Engineer: The target is thioredoxin-like protein YdfQ, with this sequence: MKEMTGLHSLVSIENFIKQHKFSFIYISRPGCTVCHAVLPQLRIVLDQFPNIKLGHINADDVAEVAGRFSVFTVPVLLLFIDGTEFLREARFVHFEQLEQKLKRVYRLYEGE

The starting nanobody is: EVQLLESGGGEVQPGGSLRLSCAASGFTLSSYIMSWYRQAPGKQREWVSTITDDGSLFYAESVKGRFTISRDNAKNTLYLQMSSLRAEDTAVYYCAKGNENGTVNPDDRYSWGQGTLVTVKP

Here is the predicted structure of the unmutated complex.
């Protein structure tokens, strides 16, 4: 089971994105039923990608995500590669398509 | 076919007020996340405010308490009521319609209007 790192400030989020080749960030709010349903399936998908590091943001705790990442709804899934946003999924996550996109970009960028 | 037309900009003294409008066509405004951005000369485009399709409101810290985003669904129009204006609010203000998932470039995440200039005199 892939570790999920809680990110509680804009500084820690930026550091997480800088420190890892592949940073996947899951953004949720407490009481978001769709968010709770998305997370188990997301973890299953991400287990296929050992070098993708998983972070979690509670949008109620880090208000700055709205301005920094244009995050105004939940859930939001973001993939960063070498600090650059490559993929974004919001609200209605299509896991088969997400998995196919991740397989493609992971293979392309894993060895540089 | 998506069109966004901003208006209401102009020159104003510090402490003054302006109301910006964004008339939308080619889509139903209330079905999308709608935002205001601004760009001062020589600076990067800066997020100002957002209203979601479910009516949730978001504001940049620099404008919170001074600006109010709203919409009139019957007129398919987005508004930004600006008050207590300061010199640092001088910028071209852009209306933005949120686009589909999967967009990587921030400028591609939105359909943009042409902008309306707000000048707050020193």
């Amino acid at each position: 089971m892939k570790e999920m790192t809680g990110l509680h400030s804009l500084v820690s989020i930026e550091n997480f994105i800088k420190q890892h080749k592949f940073s996947f960030i899951y953004i949720s709010r407490p009481g978001c039923t769709v968010c709770h349903a998305v997370l188990p399936q997301l973890r299953i998908v991400l287990d296929q990608f050992p070098n993708i590091k998983l972070g979690h943001i509670n949008a109620d705790d880090v208000a700055e995500v709205a301005g920094r990442f244009s995050v105004f709804t939940v859930p939001v899934l973001l993939l960063f590669i070498d600090g650059t946003e490559f993929l974004r999924e919001a609200r209605f996550v299509h896991f088969e398509q997400l998995e196919q996109k991740l397989k493609r970009v992971y293979r392309l960028y894993e060895g540089e | 076919e998506v069109q966004l037309l901003e208006s209401g900009g102009g020159e104003v003294q510090p402490g003054g007020s302006l109301r910006l409008s964004c008339a939308a066509s080619g889509f139903t405004l209330s079905s999308y996340i709608m935002s205001w951005y601004r760009q001062a000369p020589g600076k990067q485009r800066e997020w100002v405010s957002t209203i979601t399709d479910d009516g949730s409101l978001f504001y940049a810290e620099s404008v919170k308490g001074r600006f109010t985003i709203s919409r009139d669904n019957a007129k398919n129009t987005l508004y930004l009521q600006m008050s207590s204006l300061r010199a640092e609010d001088t910028a071209v203000y852009y209306c933005a319609k949120g686009n589909e998932n999967g967009t990587v470039n921030p400028d591609d995440r939105y359909s943009w209007g042409q902008g309306t200039l707000v000048t707050v005199k020193p």

Analyst: All structures and outcomes here are computed predictions, plausible but not checked by measurement.

Engineer: Numbering sequentially along each chain, the first nanobody mutant has p.Thr52Tyr in CDR2 and p.Tyr110Ile in CDR3. What happens?

Analyst: The pair is predicted to be deleterious. One loop gains an aromatic ring and the other loses one, but neither this mutant nor the start can be placed reliably on the target, so contacts offer no explanation.

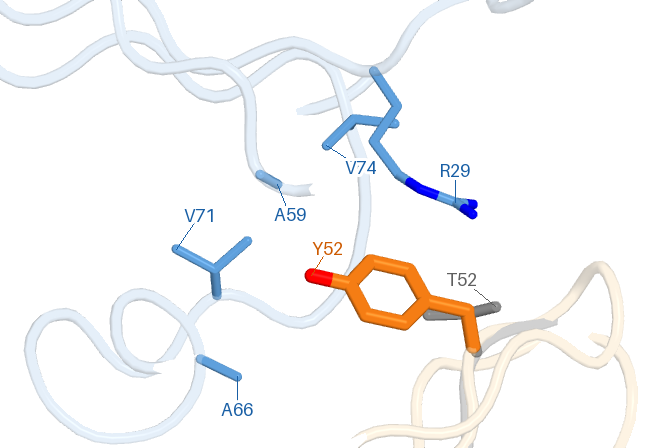
The p.Thr52Tyr swap, with the old binder overlaid on the new pose, shows the old side chain in gray, the new in orange, and target residues including Arg29, Ala66 and Val71 in blue. Each close-up shows one of several predicted models, with close polar atoms joined by dashes; only those that persist from model to model count as bonds in the text.

Engineer: What about p.Ile33Pro in CDR1, with p.Gly98His and p.Asn101Gly in CDR3?

Analyst: Predicted affinity is lower than for the start. Swaps involving proline and glycine can alter loop shape, though without a dependable pose that is only a possibility.

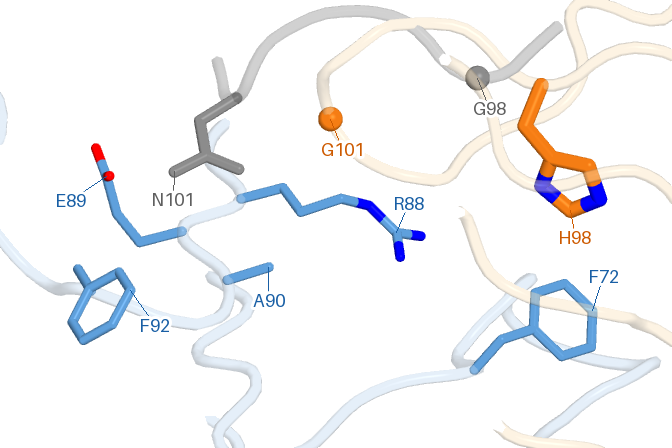
The p.Asn101Gly and p.Gly98His swaps appear with target Phe72, Arg88, Glu89 and Ala90.

Engineer: And p.Thr52Arg, p.Asn101Thr and p.Arg109Asn?

Analyst: This mutant is predicted to bind more weakly. It moves a positive charge from CDR3 to CDR2, and its placement is too uncertain to interpret. The start remains the current lead.

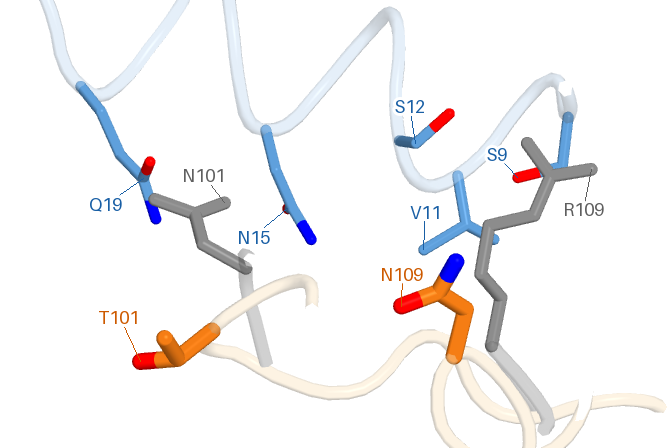
An overlay shows p.Arg109Asn and p.Asn101Thr with target Ser12, Asn15 and Gln19.

Engineer: How do p.Asp54Glu and p.Ser56Arg in CDR2 fare?

Analyst: Predicted binding is improved, and both carry forward in the current lead. A credible pose emerges, with binder Arg56 lying against Arg29 in a target loop. Their charges are alike, but arginines can stack their flat ends, which may offset the repulsion. Binder Glu54 makes no lasting contact, although neither swap is tested alone.

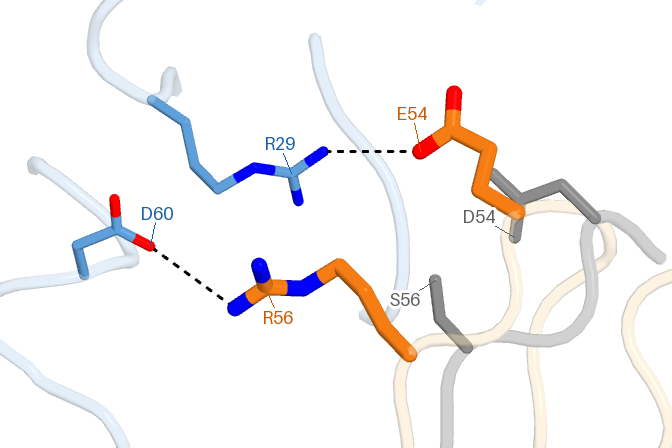
The p.Ser56Arg and p.Asp54Glu swaps are drawn with target Arg29 and Asp60.

Engineer: On that background, what do p.Thr103Gly and p.Asp107Glu in CDR3 do?

Analyst: They are predicted to be beneficial, making this the current lead. Binder Thr103 rests on target Leu87 and hydrogen-bonds to Glu89, whereas its glycine replacement only grazes target Arg88. Binder position 107 has no stable contact either way. Meanwhile, binder Val104 gains packing against target Glu85. Glycine may let the loop settle differently, but the contacts do not fully explain the gain.

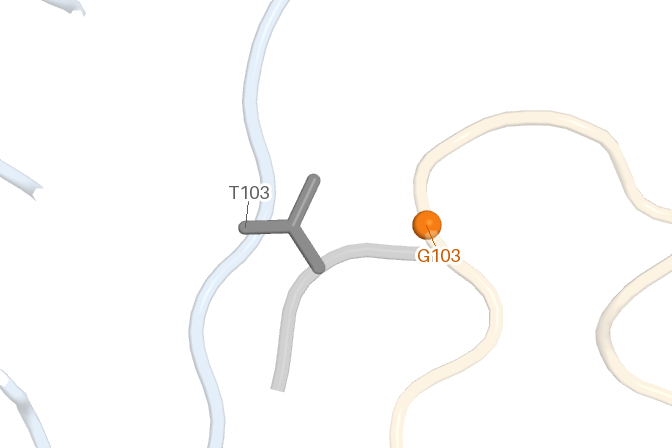
The p.Thr103Gly swap is shown with the old binder overlaid on the new pose and no target residue close enough to draw.

Engineer: Next is p.Glu54Asp with p.Arg56Asp and p.Arg109Asn.

Analyst: Predicted affinity is much lower, and the pose becomes uncertain. In the current lead, binder Glu54 brushes target Arg91, while binder Arg56 and Arg109 lie against target Arg29 and Arg88, respectively. Removing like-charge pairs looks attractive, but the shorter replacements may sacrifice useful packing.

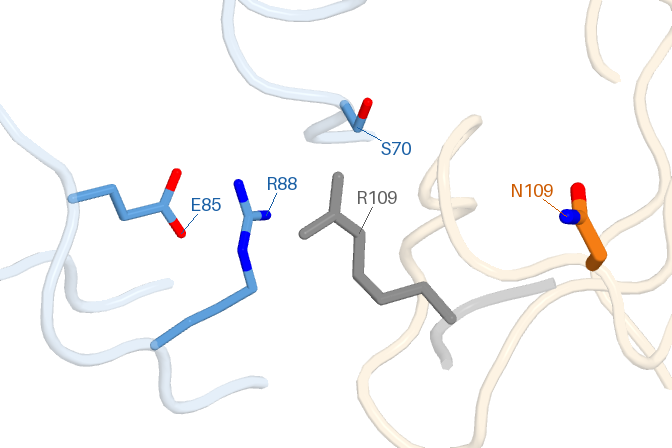
The p.Arg109Asn swap is overlaid on the earlier pose with target Ser70, Glu85 and Arg88.

Engineer: What follows from p.Asp53Trp and p.Tyr110Ser?

Analyst: The combination is computed to be strongly unfavorable. Binder Asp53 forms a salt bridge with target Arg91, which neutral tryptophan cannot replace. Binder Tyr110 only skims target Ser70 and Phe72, so the missing charge is the likelier cause, though the mutant has no trustworthy pose.

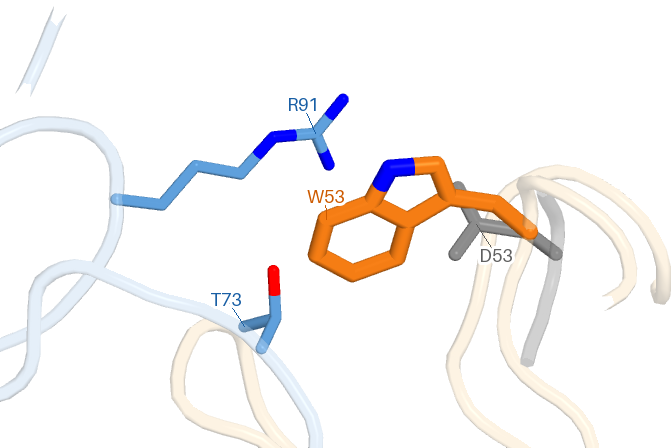
The p.Asp53Trp swap appears with target Thr73 and Arg91.

Engineer: Suppose the swaps are p.Asp53Glu and p.Val104Trp.

Analyst: Predicted binding is sharply reduced, with no clear placement. Glutamate keeps the charge, but its extra length may misalign the bridge to target Arg91. Binder Val104 nestles against target Glu85, Phe86 and Leu87, where tryptophan may be too bulky. Either swap could be responsible.

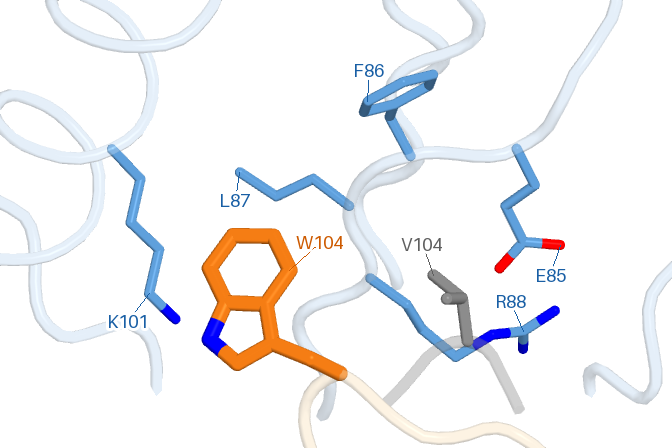
The p.Val104Trp swap is overlaid on the earlier pose with target Glu85, Phe86 and Leu87.

Engineer: How about p.Arg56Tyr, p.Phe58Trp and p.Val104Asn?

Analyst: That mutant is predicted to bind far more weakly. Binder Phe58 sits against target Ala66 and Phe72, and a larger ring may fit poorly. The other swaps remove the arginine beside target Arg29 and make a hydrophobic contact residue polar. No reliable pose remains to separate these effects.

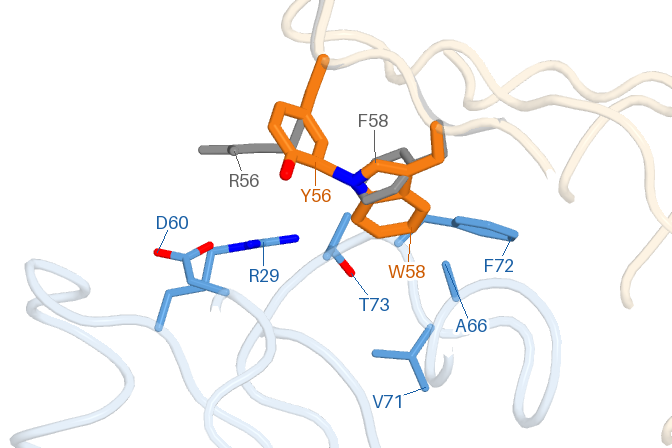
The p.Phe58Trp and p.Arg56Tyr swaps are overlaid on the earlier pose with target Arg29, Ala66 and Phe72.

Engineer: And p.Arg56Glu together with p.Val104Tyr?

Analyst: These are predicted to be highly deleterious, leaving the binding mode unresolved. Glutamate could in principle attract target Arg29, but any such benefit seems outweighed by losing the arginine's packing, by crowding a ring into the valine's place, or both.

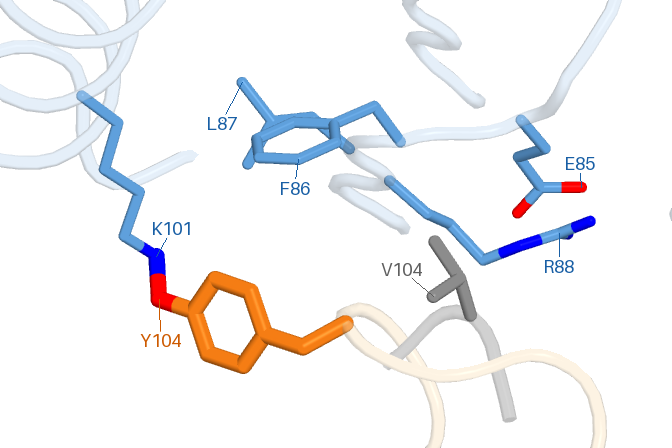
The p.Val104Tyr swap is drawn with target Glu85, Phe86, Leu87 and Arg88.

Engineer: What is the result for p.Thr50Tyr in CDR2 and p.Tyr110Phe?

Analyst: Predicted affinity is far lower, and the model cannot settle on a pose. Binder Thr50 contacts target Phe72, so a much larger tyrosine might obstruct that ring. Position 110 loses only a hydroxyl at the edge of the interface, but it may contribute too.

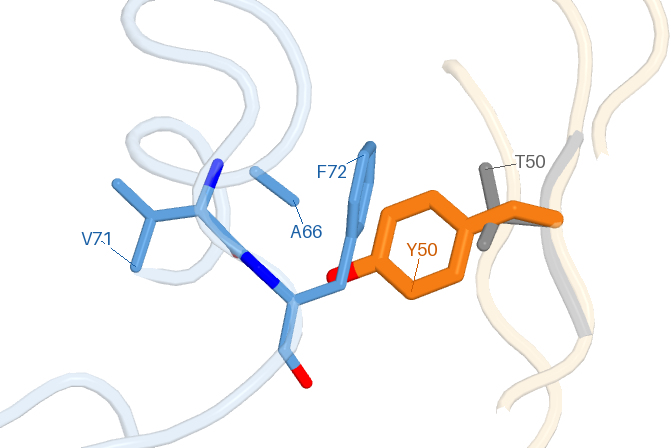
The p.Thr50Tyr swap is overlaid on the earlier pose with target Ala66, Val71 and Phe72.

Engineer: Another mutant combines p.Arg56Gly, p.Asn101Gly and p.Arg109Tyr.

Analyst: Its predicted binding is greatly reduced. It gives up the arginines facing target Arg29 and Arg88, along with an asparagine that lightly touches target Glu89 and Ala90. The glycines may also loosen the loops, but the new contacts cannot be assigned.

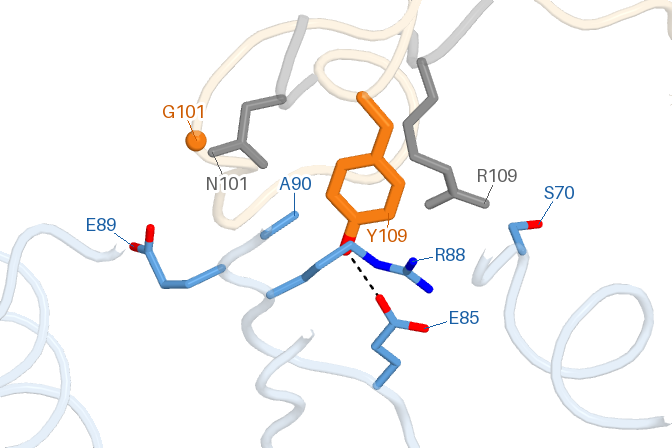
The p.Arg109Tyr and p.Asn101Gly swaps appear with target Arg88, Glu89 and Ala90.

Engineer: What do p.Asp53Tyr, p.Asn101Met and p.Gly103Glu give?

Analyst: They are computed to be very unfavorable, with no convincing pose. Binder Asn101 and Gly103 make only glancing contacts in the current lead, so losing the salt bridge from Asp53 to target Arg91 is a plausible cause, though not an isolated one.

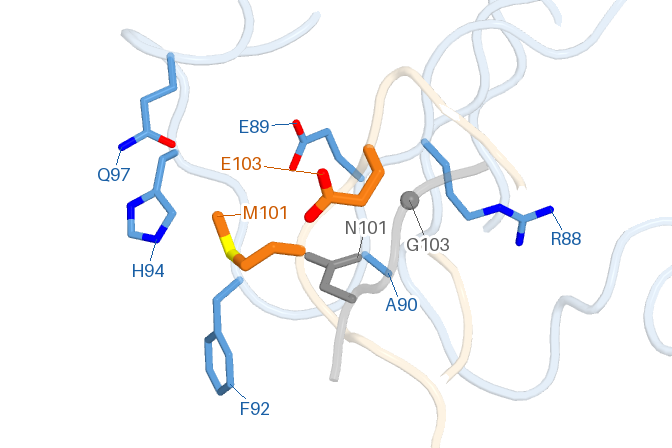
The p.Asn101Met and p.Gly103Glu swaps are shown with target Arg88, Glu89, Ala90 and Phe92.

Engineer: How about p.Gly98Asp, p.Gly102Phe and p.Gly103Asp, all in CDR3?

Analyst: This mutant is predicted to bind much more tightly and becomes the current lead. Where binder Gly102 has no persistent contact, Phe102 lies across the target strand at Arg88, Glu89 and Ala90. Binder Asp103 trades glycine's faint touch on target Arg88 for a salt bridge with Lys101 in a target helix. Binder position 98 still has no steady partner, and Val104 loses its packing on target Glu85 and Leu87. The added ring surface and charge pairing probably outweigh that loss, and replacing glycines may stiffen the loop, but the swaps share the credit.

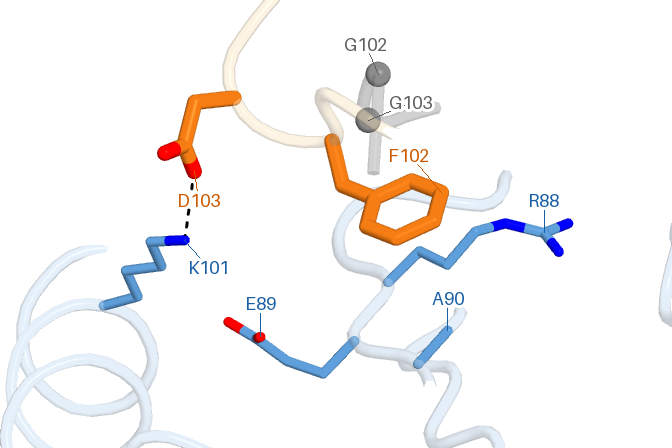
The p.Gly102Phe and p.Gly103Asp swaps are drawn with target Arg88, Glu89, Ala90 and Lys101.

Engineer: From there, what happens with p.Asp53Trp and p.Arg56Glu?

Analyst: Predicted affinity is much lower. Binder Trp53 leans on target Thr73 and Arg91 without the salt bridge, and binder Glu56 scarcely reaches target Arg29 and Phe72. The pose moves: binder Phe102 leaves target Glu89 and Ala90 for Glu85 and Phe86, and binder Asn101 gains a hydrogen bond to the backbone of target Ala90. These new contacts apparently fail to compensate.

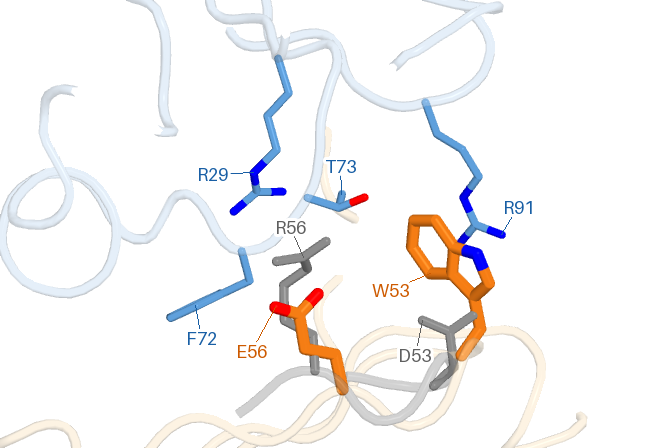
The p.Asp53Trp and p.Arg56Glu swaps appear with target Arg29, Phe72, Thr73 and Arg91.

Engineer: And p.Ile33Met, p.Phe58Ser and p.Phe102Tyr?

Analyst: Together they are predicted to be strongly deleterious. Binder Met33 keeps isoleucine's contact with target Thr73 and adds Phe72, but the small Ser58 loses target Ala66 and only grazes Phe72. Binder Tyr102 hydrogen-bonds to target Glu85 and rests on Glu85, Phe86 and Arg88, leaving Glu89 and Ala90.

In the shifted pose, binder Tyr37 and Asn101 hydrogen-bond to target Ser70 and the Ala90 backbone, respectively, and binder Trp47 meets target Ala66. However, binder Asp103 loses its bridge to target Lys101. That loss and the missing ring at position 58 may outweigh the gains.

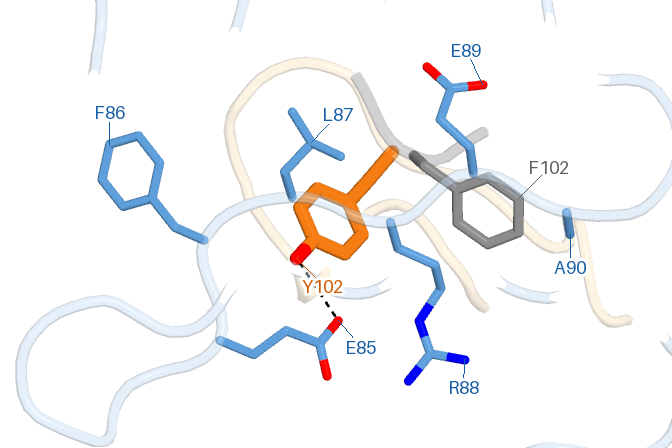
The p.Phe102Tyr swap is shown with target residues Glu85 through Ala90.

Engineer: Which design comes out best overall?

Analyst: The current lead, carrying p.Asp54Glu, p.Ser56Arg, p.Gly98Asp, p.Gly102Phe, p.Thr103Asp and p.Asp107Glu relative to the start. Its predicted affinity is far higher than the start's, and its interface is modelled with confidence.

Its sequence is: EVQLLESGGGEVQPGGSLRLSCAASGFTLSSYIMSWYRQAPGKQREWVSTITDEGRLFYAESVKGRFTISRDNAKNTLYLQMSSLRAEDTAVYYCAKDNENFDVNPEDRYSWGQGTLVTVKP

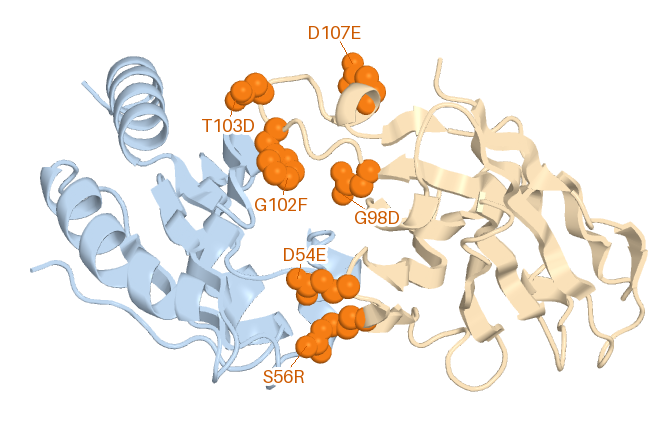
The whole final complex shows the target in pale blue and the binder in pale orange, with side chains that differ from the start as orange spheres.

Engineer: What does this target want from a binder?

Analyst: The predictions favor aromatic packing supported by salt bridges. Target Phe72 is surrounded by binder Phe58, framework Trp47 and the compact Thr50 and Thr52, while binder Ile33 covers target Thr73. A phenylalanine at binder position 102 suits the target strand from Arg88 to Ala90. Acidic binder residues supply the bridges: Asp53 and Glu100 to target Arg91, and Asp103 to target Lys101. Arginines at binder positions 56 and 109 appear worth keeping, despite facing target Arg29 and Arg88.

The predictions disfavor mutants that replace binder Asp53 or Phe58, put a bulky ring at position 50, or make position 56 acidic for the sake of charge matching. They also disfavor mutants that gain hydrogen bonds while sliding the ring at position 102 away from target Glu89 and Ala90. Every mutant combines swaps, so each of these preferences is an inference.